Redesigning a nanobody against a thioredoxin-like protein

The target is a thioredoxin-like fold domain-containing protein from Gammaproteobacteria.

Target sequence: MSDLIEIYSASHCPHCSAATERIRDWLADVDFELQRHNVLDDIDRAVVLGIRQTPALVINGRLVHQGPITEKHLQRLLTQQPWRD

Starting nanobody, numbered sequentially like the target: QVQLVESVGGLVQPGDSLRLSCAASGPTYRSLIMAWFRQVPGKEREFVSHILGSRFTGYADSVEGRFTISRDSAKRTVYLQMNTLAPEDTAAYYCAAIRLLRSPYLRPDDVLSWGQGTLVTVSS

Folding the sequences together gives this model.
Amino acid sequence: MSDLIEIYSASHCPHCSAATERIRDWLADVDFELQRHNVLDDIDRAVVLGIRQTPALVINGRLVHQGPITEKHLQRLLTQQPWRD
Amino acid sequence: QVQLVESVGGLVQPGDSLRLSCAASGPTYRSLIMAWFRQVPGKEREFVSHILGSRFTGYADSVEGRFTISRDSAKRTVYLQMNTLAPEDTAAYYCAAIRLLRSPYLRPDDVLSWGQGTLVTVSS
Repeated sequence: MSDLIEIYSASHCPHCSAATERIRDWLADVDFELQRHNVLDDIDRAVVLGIRQTPALVINGRLVHQGPITEKHLQRLLTQQPWRD
Repeated sequence: QVQLVESVGGLVQPGDSLRLSCAASGPTYRSLIMAWFRQVPGKEREFVSHILGSRFTGYADSVEGRFTISRDSAKRTVYLQMNTLAPEDTAAYYCAAIRLLRSPYLRPDDVLSWGQGTLVTVSS
């Protein structure tokens, strides 16, 4: 099964489309499912997830980042080493 | 299940280079973190390097700048280029396939497979 990456945005968020395309490009050779969501379409879910800024990045049901997304942030979030805690 | 086969290691002298490879077969290869670990007899396995996709890489401090991990998705192969080898690099090197983590803590089923290991000896 593919990992699920969800990007949450506001209704008028031109930077959210750019963030989506950057993530697709950065992960082009990784097998994942990418979904785009508007926080105003499901405010209850946004509150449950703890979303306070957009764009917000949710991986496999867990909020991992909110605010501007950089390649370095994505690299850090996706490649944390299990034996380094 | 994912199966991993490492290349043959070797005996080299200090300062030499050696390239290891790890061929992967099985499902879900493209969604996996591929990694190298090493083990000196009598010690725990230690992390060496990892890669997700072709560009998200990380290294242990002891090898950063000397070792380079890379990946050829078409051949389903991960490489470890080891430069400026020293006697302390002598170890059994293991390839590992690790599930993409959704949290910072390892879950018991996140490690899918280990290779059998290959010995690298750097003479003194």

All structures and binding outcomes here are computed predictions, and none has been measured.

Problem: Is the nanobody with p.Ser54Leu and p.Thr57Ile in CDR2 a predicted upgrade or downgrade?

Solution: Neither; a sideways move. Both mutations trade a hydroxyl for a greasier side chain, but neither mutant nor start has a reliable pose. The start remains the parent sequence.

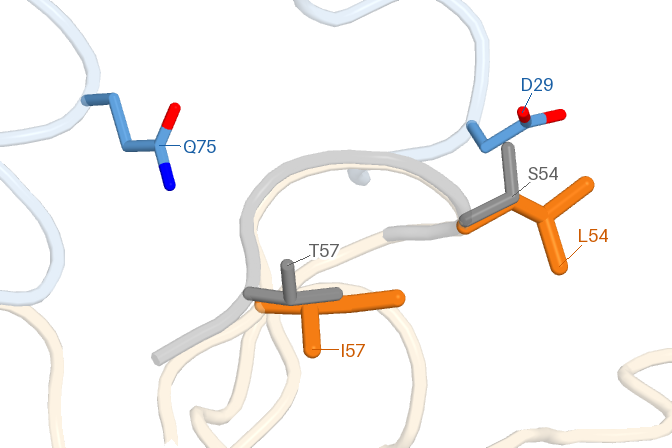
Mutations p.Ser54Leu and p.Thr57Ile with target Asp29 and Gln75, showing old side chains in gray, new ones in orange and target residues in blue. In every panel, a dashed line is a polar contact in that particular model; the text goes by what most predictions agree on, which may be fewer bonds.

Problem: Are p.Ser31Glu in CDR1 and p.Gly53Phe in CDR2 deleterious to predicted binding?

Solution: Yes, deleterious. The mutant adds negative charge and replaces a flexible glycine with a bulky ring. Without a dependable pose, the cause stays unclear.

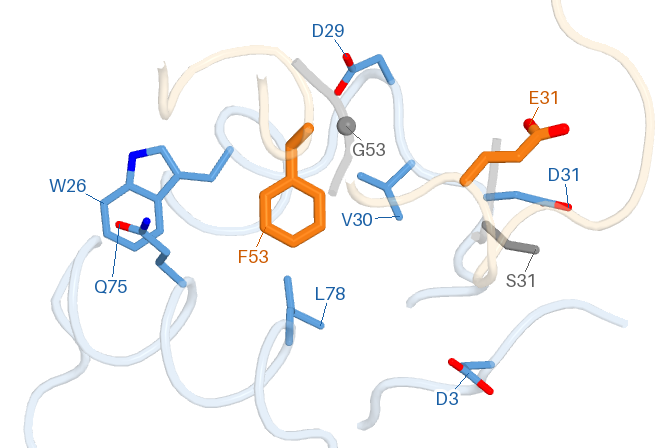
Mutations p.Ser31Glu and p.Gly53Phe with target residues including Asp29, Val30 and Asp31.

Problem: Do p.Ser31Glu and p.Ile33His in CDR1, with p.Leu52Tyr in CDR2, compromise binding relative to the parent sequence?

Solution: Yes, they are predicted to. Glutamate returns, and polar rings replace aliphatic side chains, but the placement is too uncertain to blame any contact.

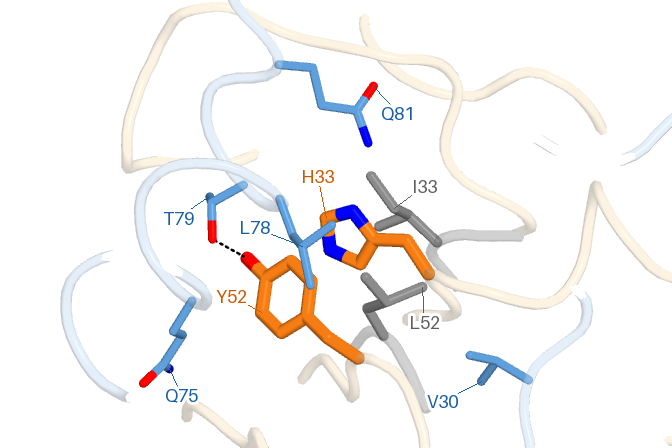
Mutations p.Ile33His and p.Leu52Tyr with target Val30, Leu78 and Thr79.

Problem: Is p.Arg30Gln in CDR1, with p.Arg102Pro and p.Tyr105Arg in CDR3, an upgrade or a downgrade?

Solution: Neither, by prediction. Rearranging positive charge and stiffening CDR3 with proline still leaves the nanobody without a convincing pose.

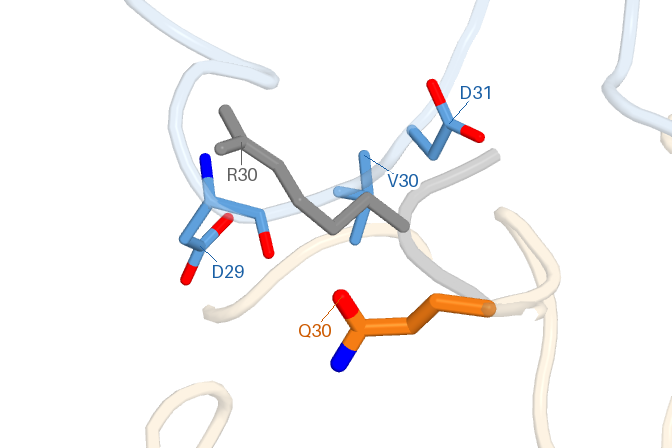
Mutation p.Arg30Gln with target Asp29, Val30 and Asp31, the old binder overlaid on the new pose.

Problem: Are p.Arg55Gly and p.Thr57Ile in CDR2 deleterious?

Solution: Yes, predicted binding falls. Ile57 appeared earlier in a neutral mutant, so suspicion leans toward losing the long, charged Arg55, though no trustworthy pose confirms this.

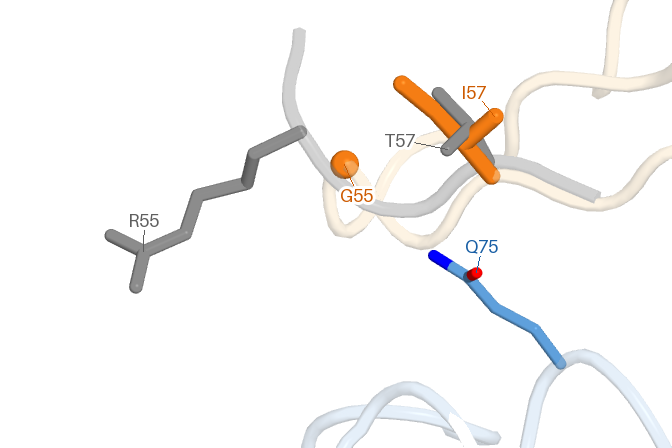
Mutations p.Arg55Gly and p.Thr57Ile with target Gln75, the old binder overlaid on the new pose.

Problem: Do p.Ser31Asp in CDR1 and p.Phe56Leu in CDR2 compromise predicted binding?

Solution: Yes, they compromise it, and the pose remains unresolved. Every mutant with an acid at nanobody position 31 has lost ground, but always alongside other changes, here the removal of an aromatic ring.

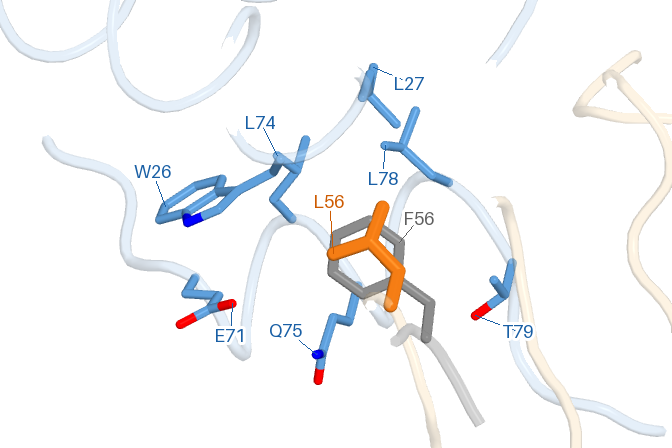
Mutation p.Phe56Leu with target residues including Trp26, Leu74 and Leu78.

Problem: Are p.Ser54Leu and p.Thr57Ile in CDR2, with p.Asp109Glu in CDR3, an upgrade or a downgrade?

Solution: A predicted upgrade, and the new parent sequence. A credible pose emerges. Leu54 rests against Asp29 in a target loop and forms a backbone hydrogen bond with it, while Ile57 makes one with Gln75 on a target helix.

The CDR2 pair was neutral alone, so Glu109 makes the difference in this background. It has no lasting target contact, and the interface does not explain its effect.

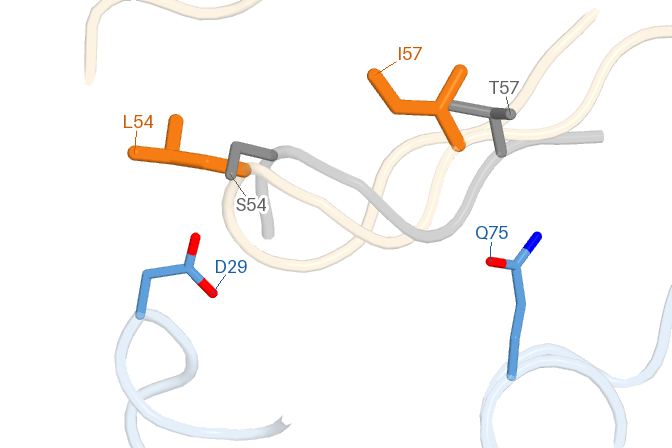
Mutations p.Ser54Leu and p.Thr57Ile with target Asp29 and Gln75.

Problem: Are p.Leu54Glu and p.Phe56Trp in CDR2, with p.Leu106Pro in CDR3, deleterious?

Solution: Yes, severely so in the prediction, and the pose is lost. In the parent sequence, Phe56 nestles among target Trp26, Leu27, Val30, Glu71, Leu74, Gln75 and Leu78, a largely hydrophobic patch where tryptophan may be too big. Glu54 could also repel target Asp29. Leu106 only grazed target Gln80, though proline might reshape its loop.

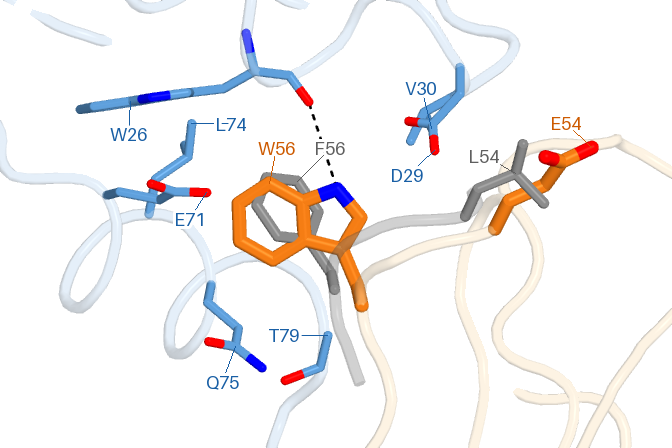
Mutations p.Leu54Glu and p.Phe56Trp with target residues including Trp26, Asp29 and Leu74.

Problem: Do p.Leu52Val and p.Gly53Ile in CDR2, with p.Arg102Phe in CDR3, compromise binding?

Solution: Yes, predicted binding drops sharply, and no reliable pose survives. Leu52 lay against target Val30, Leu78 and Thr79, which valine may be too short to reach. Isoleucine could crowd the spot where Gly53 skimmed target Asp29 and Val30. Arg102 had touched target Asn60 and made a backbone hydrogen bond with target Arg62. Any of these changes could be responsible.

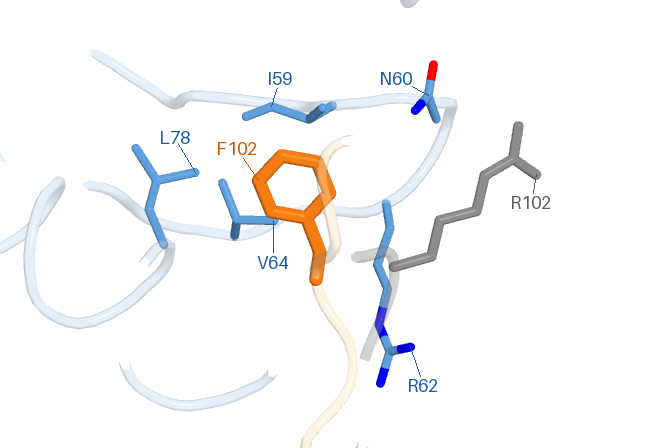
Mutation p.Arg102Phe with target residues including Asn60 and Arg62.

Problem: Is p.His50Tyr in CDR2, with p.Leu100Arg and p.Pro108Glu in CDR3, an upgrade or a downgrade?

Solution: A large predicted upgrade, carried forward as the parent sequence. The pose shifts. His50 leaned on target Thr79 and Gln81; Tyr50 stays against Thr79 and hydrogen bonds to it and to target Gln75.

Leu100 touched target Asp3, Phe32 and Leu78. Arg100 instead lies along target Gln80, Gln81 and Arg84, hydrogen bonds to the backbone of those glutamines and forms a salt bridge with target Asp85. A long, positively charged donor plausibly suits this polar stretch. Nanobody Arg99 also gains a backbone hydrogen bond to target Gln81, while nanobody Phe47 leaves target Trp83. Position 108 stays off the interface, and no mutation can claim sole credit.

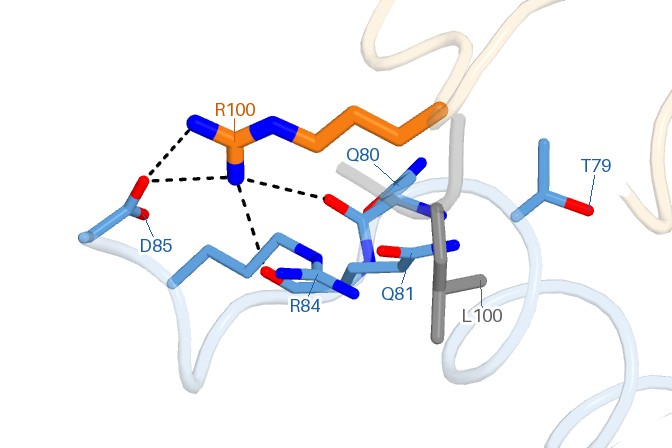
Mutation p.Leu100Arg with target Gln80, Gln81, Arg84 and Asp85, the old binder overlaid on the new pose.

Problem: Are p.Thr28Asn in CDR1, p.Arg55His in CDR2 and p.Pro104Ser in CDR3 deleterious?

Solution: Yes, strongly, by prediction. Arg55 lay against target Trp26 and formed a salt bridge with target Glu71. The shorter, mostly neutral histidine does neither and merely brushes target Asp29, making it the likeliest culprit. Asn28 scarcely reaches target Met1, and position 104 stays clear. Nanobody framework residue Lys75 also loses its hydrogen bond to the target's Asp29 backbone.

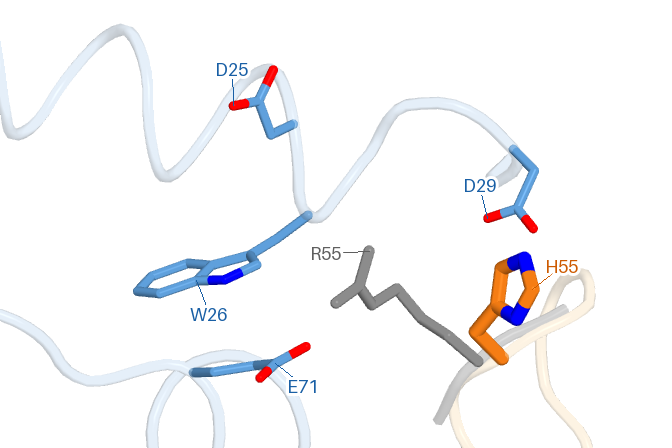
Mutation p.Arg55His with target Asp25, Trp26, Asp29 and Glu71.

Problem: Do p.Leu106Ala and p.Arg107Thr in CDR3 compromise predicted binding?

Solution: No, they improve it, and the mutant becomes the parent sequence. Neither position holds a steady target contact before or after. Elsewhere, nanobody Leu52 and Leu101 gain packing against target Thr79, while nanobody Arg102 gives up a salt bridge with target Asp85. The smaller side chains may let the loop settle differently, an indirect effect at most.

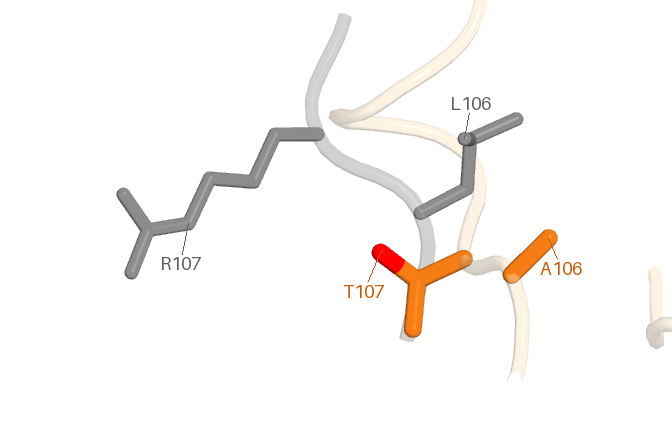
Mutations p.Leu106Ala and p.Arg107Thr, the old binder overlaid on the new pose, with no target residue close enough to draw.

Problem: Are p.Leu52Met and p.Gly53Lys in CDR2, with p.Arg99His in CDR3, an upgrade or a downgrade?

Solution: A steep predicted downgrade. Met52 keeps leucine's contacts with target Leu78 and Thr79, and Lys53 presses on target Asp29 and Val30, where glycine hardly touched. His99, however, loses arginine's backbone hydrogen bond to target Gln81 and its packing on target Arg84. Nanobody Lys75 again lets go of the Asp29 backbone. Removing the like charge beside Arg84 apparently cannot offset these losses.

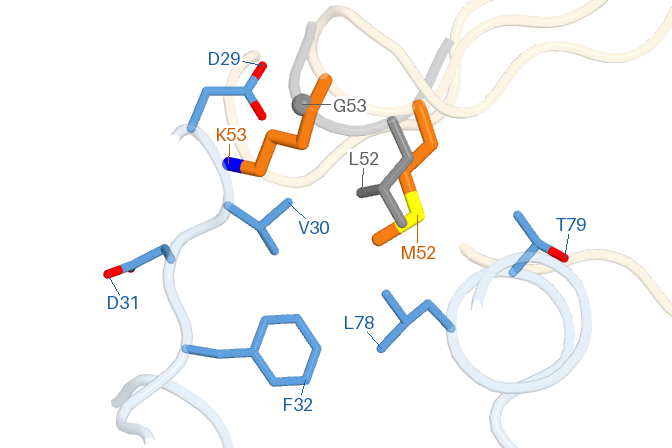
Mutations p.Leu52Met and p.Gly53Lys with target Asp29, Val30, Leu78 and Thr79.

Problem: Are p.Leu52Pro in CDR2 and p.Arg99Lys in CDR3 deleterious?

Solution: Yes, predicted binding is far poorer, with no credible pose. Proline removes the leucine that met target Leu78 and Thr79 and may distort CDR2. Lysine keeps the charge near target Arg84 but lacks arginine's flat guanidinium group. Their effects cannot be separated.

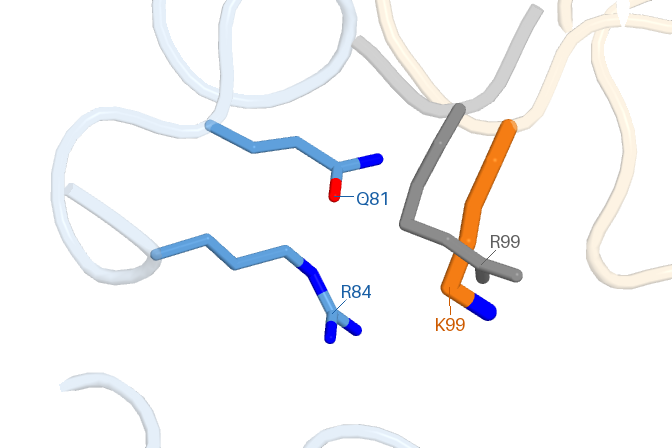
Mutation p.Arg99Lys with target Gln81 and Arg84.

Problem: Do p.Arg30Leu in CDR1, p.Leu52Phe in CDR2 and p.Leu101Lys in CDR3 compromise binding?

Solution: Yes, heavily, according to the prediction. Position 30 only grazes target Asp31 either way. Phe52 keeps target Leu78 and Thr79 and adds Val30 and Phe32, but the pose moves. Lys101 trades leucine's packing and backbone pairing with target Thr79 for a backbone hydrogen bond to target Gln80.

Nanobody Ile33, Phe37 and Phe47 now meet target Trp83, while nanobody Lys75 and Arg99 lose hydrogen bonds. The new hydrophobic contacts seem a poor exchange for the old arrangement.

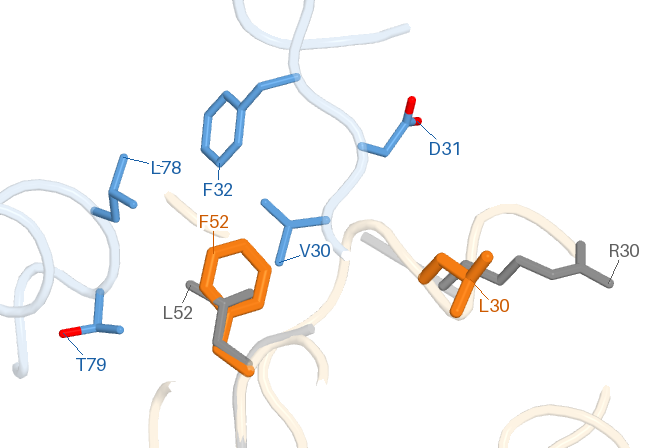
Mutations p.Arg30Leu and p.Leu52Phe with target residues including Asp31, Phe32 and Leu78.

Problem: Is p.Phe56Tyr in CDR2, with p.Leu101Met and p.Ser103Thr in CDR3, an upgrade or a downgrade?

Solution: A predicted downgrade. Tyr56 hydrogen bonds to target Glu71 and the target's Trp26 backbone, but loses phenylalanine's packing on Trp26, Leu74 and Leu78. Nanobody Leu52 also slips off target Thr79. Met101 preserves the Thr79 contacts, and position 103 still just skims target Gln80, so the hydroxyl probably costs more hydrophobic fit than its bonds repay.

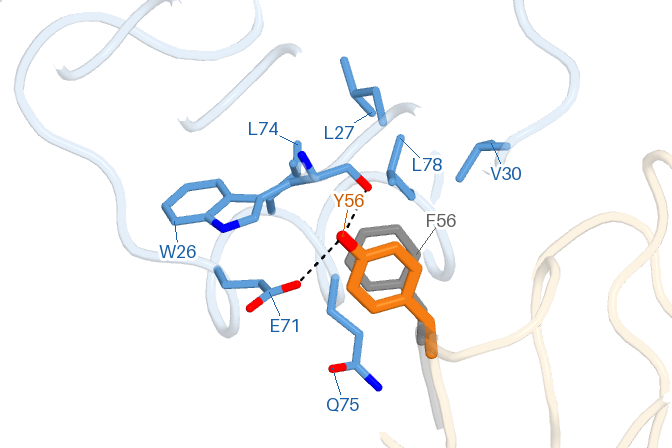
Mutation p.Phe56Tyr with target residues including Trp26, Glu71, Leu74 and Leu78.

Problem: Are p.Arg30Gln in CDR1, with p.Leu52Pro and p.Leu54Asp in CDR2, deleterious?

Solution: Yes, the predicted loss is large, and the pose dissolves. Arg30 hardly met target Asp31, so the CDR2 changes look more suspect. Proline again displaces the leucine on target Leu78 and Thr79, and Asp54 puts an acid where leucine rested on target Asp29.

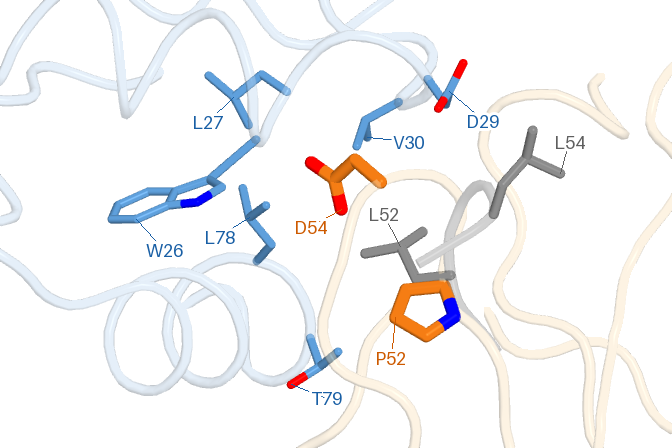
Mutations p.Leu52Pro and p.Leu54Asp with target Asp29, Leu78 and Thr79, the mutant overlaid on the earlier design's pose.

The best design carries p.His50Tyr, p.Ser54Leu, p.Thr57Ile, p.Leu100Arg, p.Leu106Ala, p.Arg107Thr, p.Pro108Glu and p.Asp109Glu. It has a confidently modelled interface and far better predicted binding than the start.

Final sequence: QVQLVESVGGLVQPGDSLRLSCAASGPTYRSLIMAWFRQVPGKEREFVSYILGLRFIGYADSVEGRFTISRDSAKRTVYLQMNTLAPEDTAAYYCAAIRRLRSPYATEEDVLSWGQGTLVTVSS

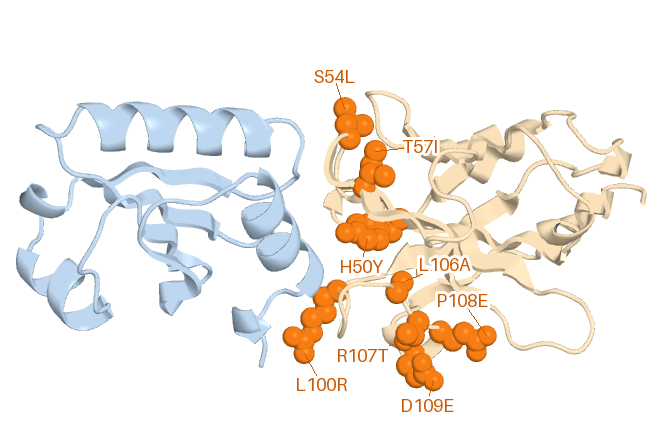
The final complex, with the target pale blue, the nanobody pale orange and side chains that differ from the start as orange spheres.

For this target, the predictions favor a hydrophobic center with polar edges. Nanobody Phe56 fits among target Trp26, Val30, Leu74, Gln75 and Leu78. Aliphatic Ile33, Leu52 and Leu101 gather around target Thr79, with Leu101 also pairing backbone to backbone. Tyr50 and the Ile57 backbone hydrogen bond to target Gln75.

At the edges, long basic side chains are favored: nanobody Arg55 for target Glu71, Lys75 for Asp31, and Arg100 for Asp85 and the nearby backbone. Nanobody Arg99 is worth keeping despite its positive neighbor, target Arg84, as are the smaller Ala106 and Thr107 away from the interface.

The predictions discourage acids at nanobody position 54 beside target Asp29, bulk at 53, shorter residues at 55, and replacing Leu52 or Phe56. Each of these changes came with others, so they are warnings drawn from recurring patterns.